# Nanobody mutations against an HPr domain-containing protein

The nanobody covers a helical stretch, a neighboring strand and nearby loops on its target, an HPr domain-containing protein from Eubacteriales.

Target: MYSTTIYIPDLATAKRFVEVAEKYPDITMSIKSDNLEIDPHSIMGVLSLDLNKRLTLETSDMVTDEFKKDLTPFMADPEA

Starting nanobody: EVQLVESGGGLVQAGGSLRLSCVASGIIPSNDVMAWYRQPPGNERDWVATIASRETIYADSVKGRFTVSRDNAKNTLYLQMNSLEPEDTATYYCWDQKRDIWGQGTLVTVSS

Modelled complex:
Amino acid sequence: MYSTTIYIPDLATAKRFVEVAEKYPDITMSIKSDNLEIDPHSIMGVLSLDLNKRLTLETSDMVTDEFKKDLTPFMADPEA
Amino acid sequence: EVQLVESGGGLVQAGGSLRLSCVASGIIPSNDVMAWYRQPPGNERDWVATIASRETIYADSVKGRFTVSRDNAKNTLYLQMNSLEPEDTATYYCWDQKRDIWGQGTLVTVSS
Repeated sequence: MYSTTIYIPDLATAKRFVEVAEKYPDITMSIKSDNLEIDPHSIMGVLSLDLNKRLTLETSDMVTDEFKKDLTPFMADPEA
Repeated sequence: EVQLVESGGGLVQAGGSLRLSCVASGIIPSNDVMAWYRQPPGNERDWVATIASRETIYADSVKGRFTVSRDNAKNTLYLQMNSLEPEDTATYYCWDQKRDIWGQGTLVTVSS
């Protein structure tokens, strides 16, 4: 299982994350916040998140270098 | 106007170590996302590692051998490369995500 901290601070970033998730349909993913756990393959699920929160991305199995690289834009803390 | 300058590359035998430096000419906040990439001869630029405020993530081929660190007082990002293999031969670049800027690169050649 792979786990990392990500940030989705606005709608544009939410759409980009869904696009990344769609590239990897065979990776089981969830995004967790304090009171929510959602499937990021759907824009509707991602839009239910509190966009000002630090989020935890979890995946079921091994991830590729391409996937890890694609996460880079979402690792920037907007509260810098 | 921020510029990145890599250094520390050179010729090293397989199994050896090198430490690369990436010096920024301006202030880069300590929680900015930065990364190392490499471009093997005749190939495209490959991702090596990302350093963020809370985590550092690595490509599988370098995990356990390479370590990224930063010295905020010196505006410097480091790549410590251990147990080098001929497949690590490449030009290594540092990258700043926020400004989308790259250094000029430093060549690492690993001989067998």

Every structure here is modeled, and every binding outcome is computed rather than measured. Numbering runs sequentially along each chain, and residues belong to the nanobody unless marked as the target's. The template is the best design so far, initially the starting nanobody.

## 1. I57K and W95F

Q: Does the I57K, W95F design bind less or more avidly than the template?

A: Far less avidly, by prediction. In the template, I57 rests against target K68 and M75, and W95 against target T72. The mutant has no reliable pose. Lysine may be repelled by target K68, but either mutation could be responsible.

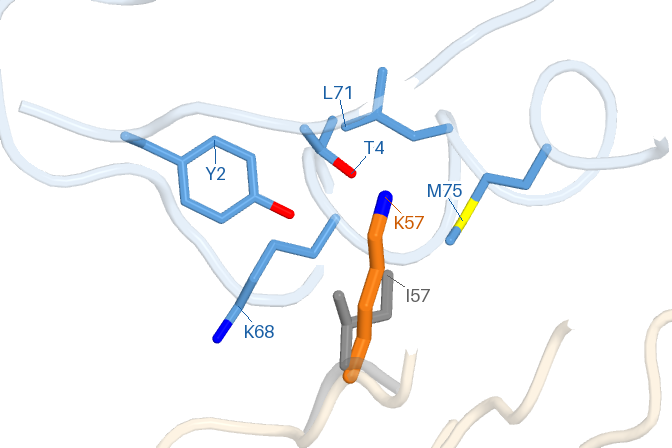
I57K overlaid on the template's pose near target K68 and M75, with the old side chain gray, the new one orange and target residues blue. Throughout, dashed lines are the polar contacts of just the one model drawn; the text follows the consensus of the predictions, so the two can differ.

## 2. R54P and Q97W

Q: Were the binder to carry R54P and Q97W, how would it fare?

A: Likely on par with the template, which stays. Proline removes a positive charge near target R54, and tryptophan lies against target T72 and P73, where glutamine made little contact. However, E55 loses its hydrogen bond to target T4, so gains and losses may cancel.

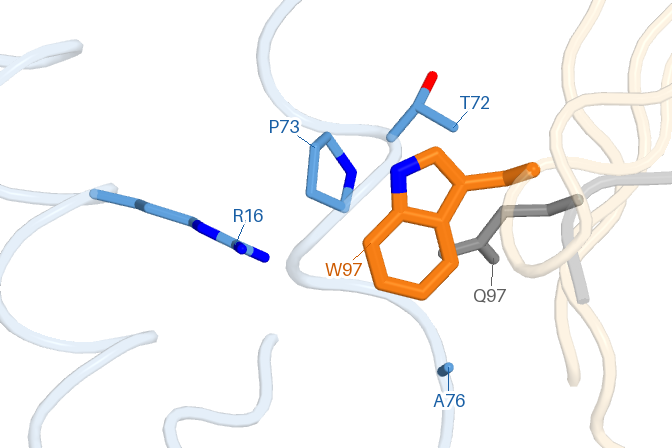
Q97W beside target T72, P73 and A76.

## 3. E55F

Q: Is E55F tolerated without loss of affinity?

A: No, predicted affinity falls sharply. E55 hydrogen-bonds to target T4 and the backbone of target T5. Phenylalanine's ring cannot make these bonds, which may be why no dependable pose emerges.

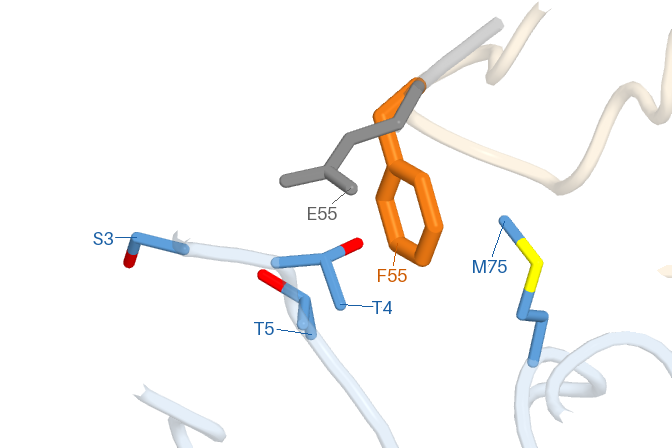
E55F beside target T4, T5 and M75.

## 4. A52V

Q: Assuming the A52V design were built, would it beat the template?

A: Probably not; it is predicted to fall far short. A52 sits against target M75, perhaps with no room for a branched side chain, though the mutant's placement is uncertain.

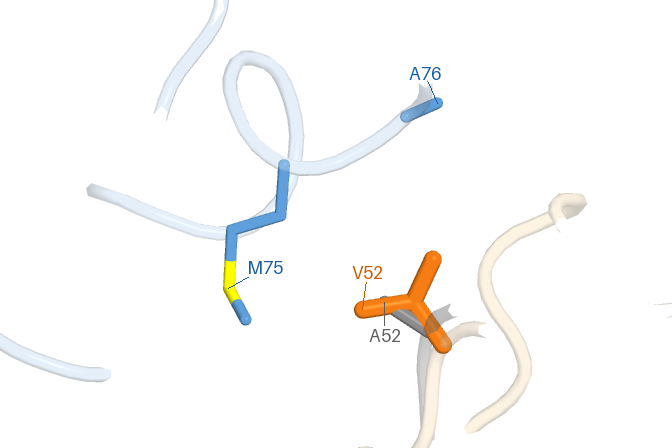
A52V beside target M75 and A76.

## 5. N31S and E55R

Q: Do N31S and E55R compromise recognition of the target?

A: Yes, predicted recognition suffers. N31 touches target A80 in the template, while E55 bonds to the target's strand. Arginine reverses that side chain's charge, but without a trustworthy pose or separate tests, the cause is unclear.

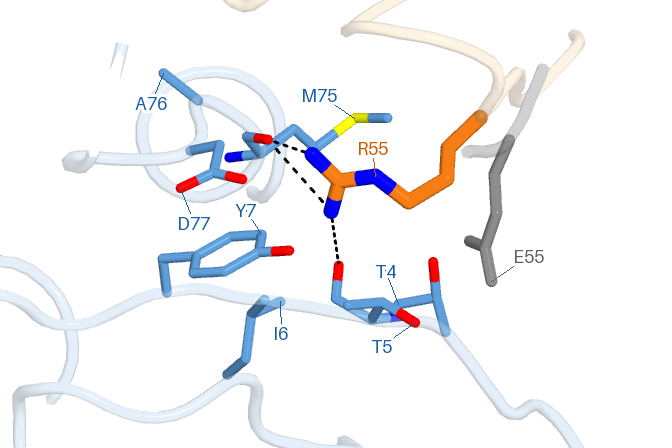
E55R near target T4, T5 and Y7.

## 6. E55R

Q: With E55R alone, does the binder hold the target less or more avidly than the template?

A: Less avidly, the prediction says, so N31S is not needed for a loss. The pose is again uncertain; long, positive arginine probably cannot replace glutamate as a hydrogen-bond acceptor at target T4 and T5.

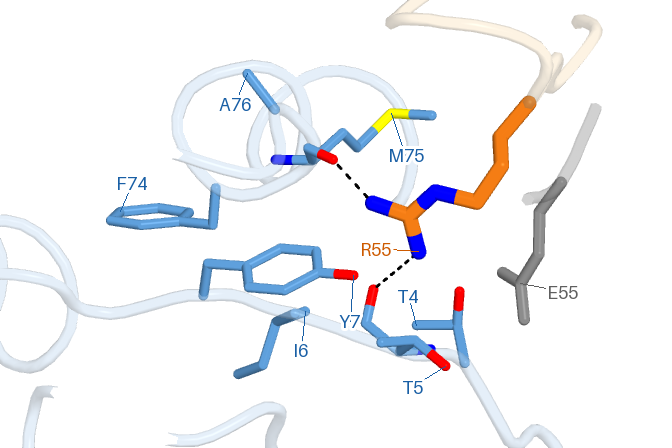
E55R near target T4, T5 and M75.

## 7. E55D and Q97Y

Q: How would a binder carrying E55D and Q97Y fare?

A: Likely better, and it becomes the template. The shorter acid keeps the strand hydrogen bonds and adds one to target T5. Where Q97 only grazed target P73 and A76, tyrosine lies on target T72 and P73; aromatic rings often pair well with proline. Framework Y37 also meets target K69.

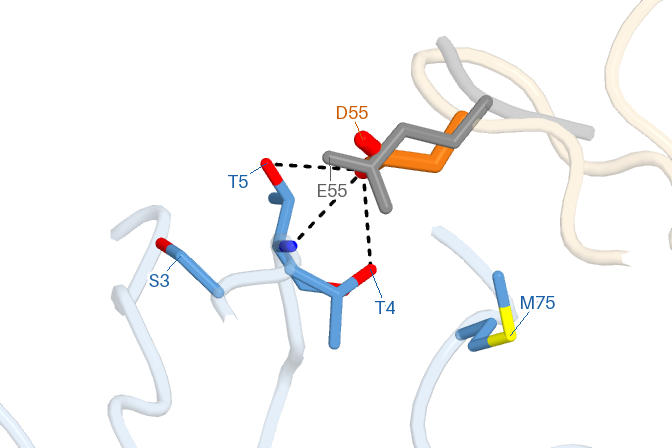
E55D beside target S3, T4 and T5.

## 8. D55E

Q: Is the reversal D55E tolerated without loss of affinity?

A: Yes, predicted affinity is about unchanged, and the template keeps D55. Glutamate bonds to target T5, though not to target T4 as aspartate does. Since either acid serves here, Q97Y probably supplied most of the previous gain.

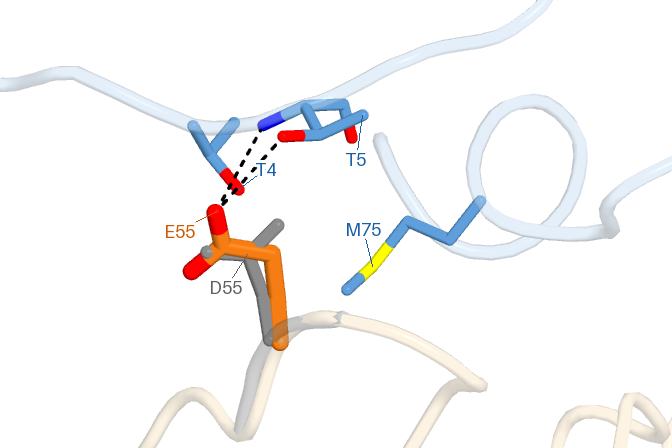
D55E beside target T4, T5 and M75.

## 9. R54D and Y58Q

Q: If built, would the R54D, Y58Q design beat the template?

A: Probably not; it is expected to fall short. D54 turns a like-charge pairing with target R54 into a salt bridge but gives up contact with target T5. Position 58 keeps its backbone hydrogen bond to target K68. These contacts do not clearly explain the loss.

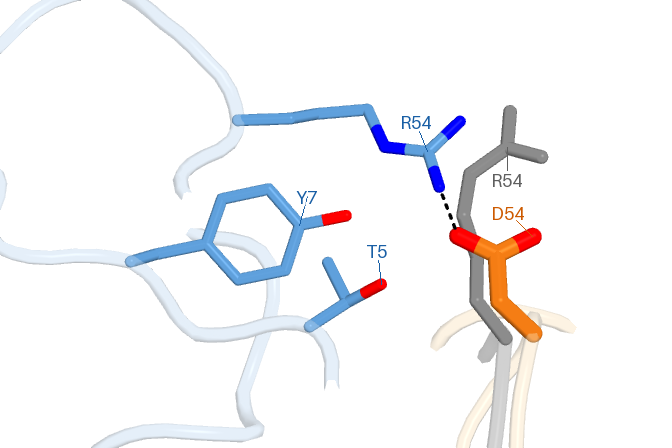
R54D near target T5, Y7 and R54.

## 10. V33P and Y97L

Q: Do V33P and Y97L compromise recognition?

A: Yes, severely, according to the prediction. V33 contacts target M75 and A76, whereas proline reaches only the alanine. Leucine preserves tyrosine's contacts with target T72 and P73, but W95 loses that threonine. Poorer nonpolar packing may be the cause, through either mutation.

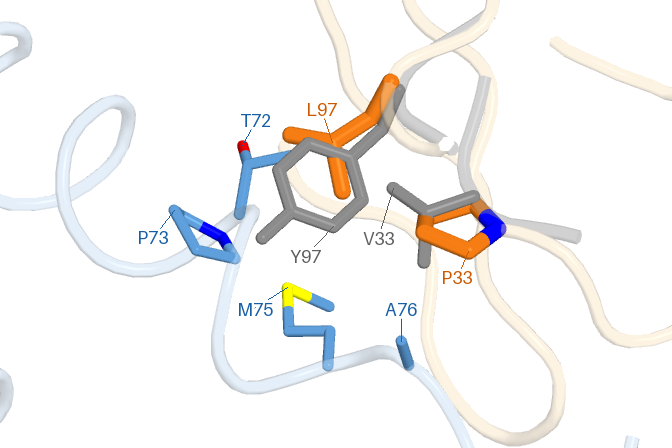
V33P and Y97L with target T72, P73, M75 and A76.

## 11. R54T and A59H

Q: Does the R54T, A59H design bind less or more avidly than the template?

A: More avidly, as modeled, and both mutations carry forward. Threonine still touches target T5 and R54, without arginine's like charge. Histidine hydrogen-bonds to target D65, which alanine scarcely reached. Either could help. Elsewhere, K98 bonds to the backbone of target A80, while D55 loses its bonds to target T5.

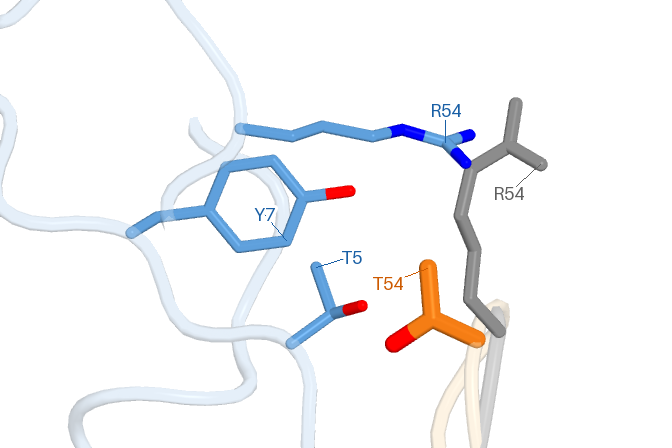
R54T near target T5, Y7 and R54.

## 12. Y58G

Q: Were the binder to carry Y58G, how would it fare?

A: Likely far worse than the template. The backbone bond to target K68 survives, but T54 loses target T5 and Y97 loses target T72. Flexible glycine may loosen CDR2, the loop holding this position.

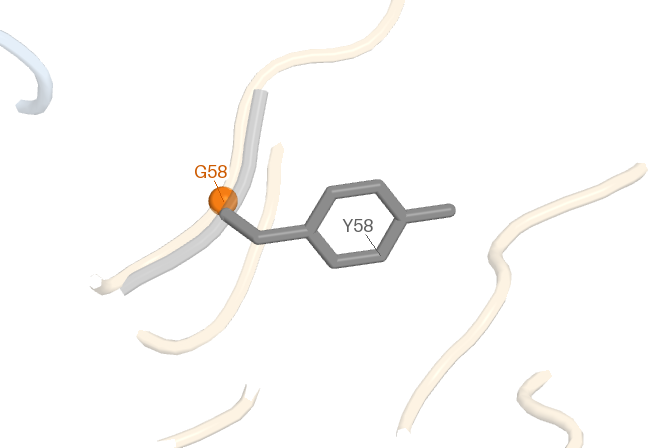
Y58G, with no target residue near enough to draw.

## 13. Y58D

Q: Is Y58D tolerated without loss of affinity?

A: No, much of the predicted affinity is lost. Again the backbone bond to target K68 remains and T54 leaves target T5. Glycine's flexibility cannot explain this result, so the missing ring may be the common cause.

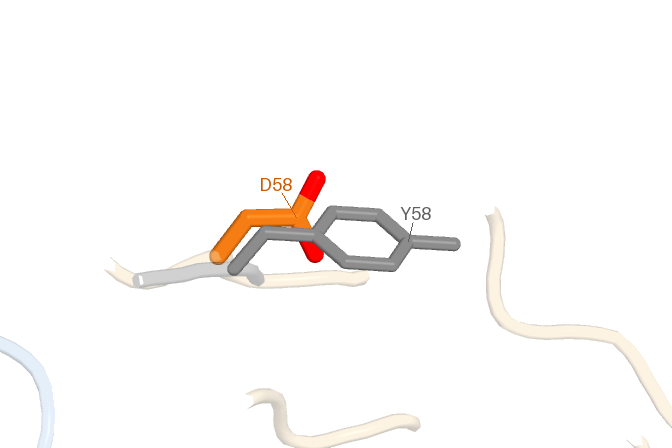
Y58D, with no target residue within drawing range.

## 14. N31Y and V33E

Q: Would a design built with N31Y and V33E beat the template?

A: Probably not; computed binding is far weaker. Y31 gives up target A80 and finds no stable partner. E33 trades target M75 for a bond to the backbone of target D77. The binder shifts, parting I57 from target M75 and W95 from target T72. Charge may suit this nonpolar patch poorly, though N31Y could contribute.

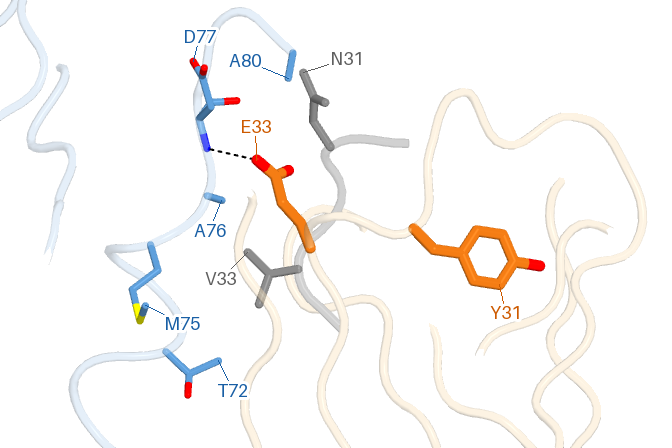
V33E and N31Y near target M75, A76, D77 and A80.

## 15. H59A and Y97N

Q: Do H59A and Y97N compromise recognition?

A: Yes, modeled recognition weakens. Alanine forfeits the hydrogen bond to target D65, and asparagine only brushes target P73 and A76, which tyrosine covered along with target T72. K98 also releases target A80. Both smaller side chains may share in the loss.

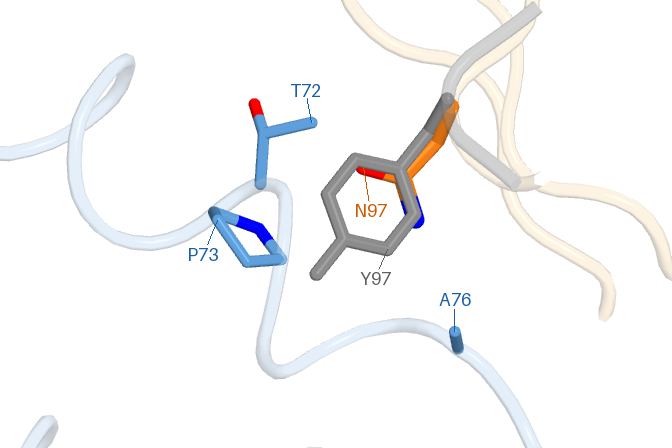
Y97N beside target T72, P73 and A76.

## 16. D55A and Y97F

Q: Is binding less or more avid with D55A and Y97F?

A: Less avid than the template's, by prediction. Alanine cannot keep aspartate's hydrogen bond to target T4. Phenylalanine, lacking tyrosine's hydroxyl, retains target P73 and A76 but loses target T72. Either missing polar group could matter.

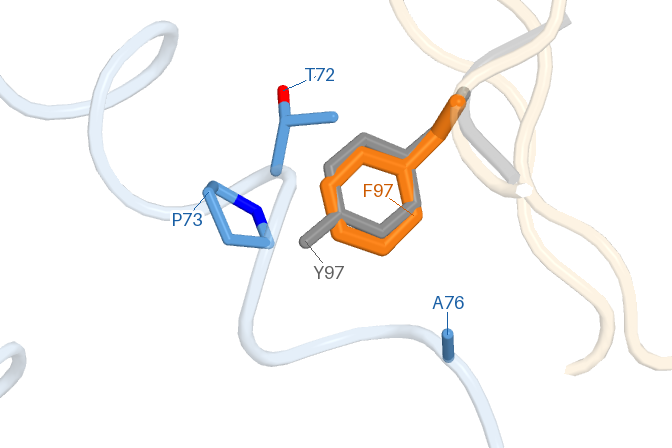
Y97F beside target T72, P73 and A76.

## 17. Y58W

Q: How would the binder fare if it carried Y58W?

A: Likely better, and this design becomes the template. Both residues make the same backbone bond to target K68, so the contacts do not explain the gain. A larger ring may support the nanobody's own loop.

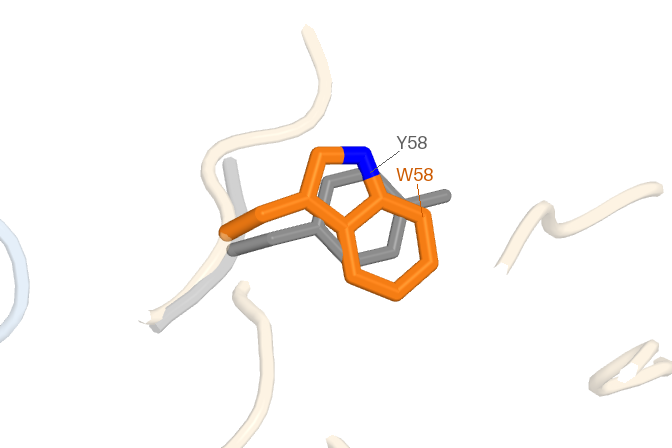
Y58W, with no target residue close enough to show.

## 18. D55E

Q: Is D55E tolerated in this template without loss of affinity?

A: No, predicted affinity drops, and D55 stays. Glutamate keeps the bond to target T4 and adds contacts with target T5 and M75, which leaves the loss unexplained. The same mutation was neutral in design 8, so the preferred length may depend on neighboring residues.

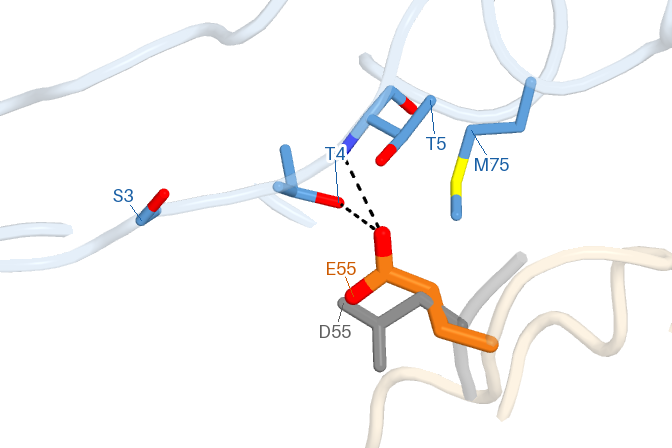
D55E near target T4, T5 and M75.

## What this target wants from a binder

Design 17 is the best overall, carrying R54T, E55D, Y58W, A59H and Q97Y. It is predicted to bind far better than the start, with moderate confidence in its modeled interface.

Final nanobody: EVQLVESGGGLVQAGGSLRLSCVASGIIPSNDVMAWYRQPPGNERDWVATIASTDTIWHDSVKGRFTVSRDNAKNTLYLQMNSLEPEDTATYYCWDYKRDIWGQGTLVTVSS

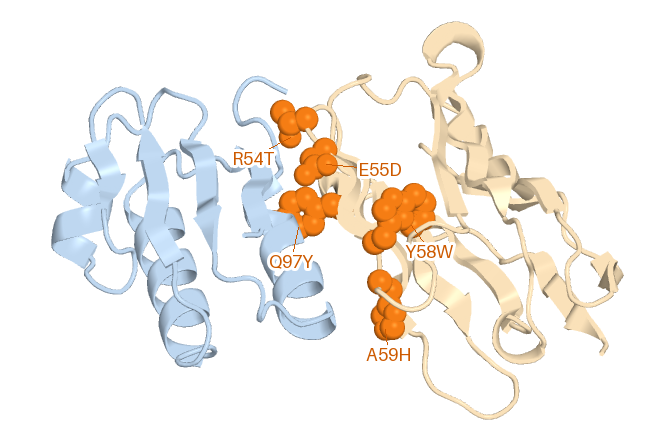
The final complex, with the target pale blue, the binder pale orange and side chains changed from the start as orange spheres.

The predictions favor compact nonpolar residues around target M75, namely V33, A52 and I57, and the aromatics W95 and Y97 over the patch formed by target T72 and P73. At the target's strand they favor a hydrogen-bonding acid at 55, preferably aspartate in the final setting. Neutral T54 beside target R54 and H59 bonding to target D65 are supported as a pair. Position 58 does best with a large aromatic, although only its backbone bonds to the target. W47, T50 and D60 also contact the helical stretch but are never varied.

The predictions argue against phenylalanine or arginine at 55, valine at 52, and glycine or aspartate at 58. Less firmly, because those mutations came in pairs, they also discourage proline or glutamate at 33 and lysine at 57.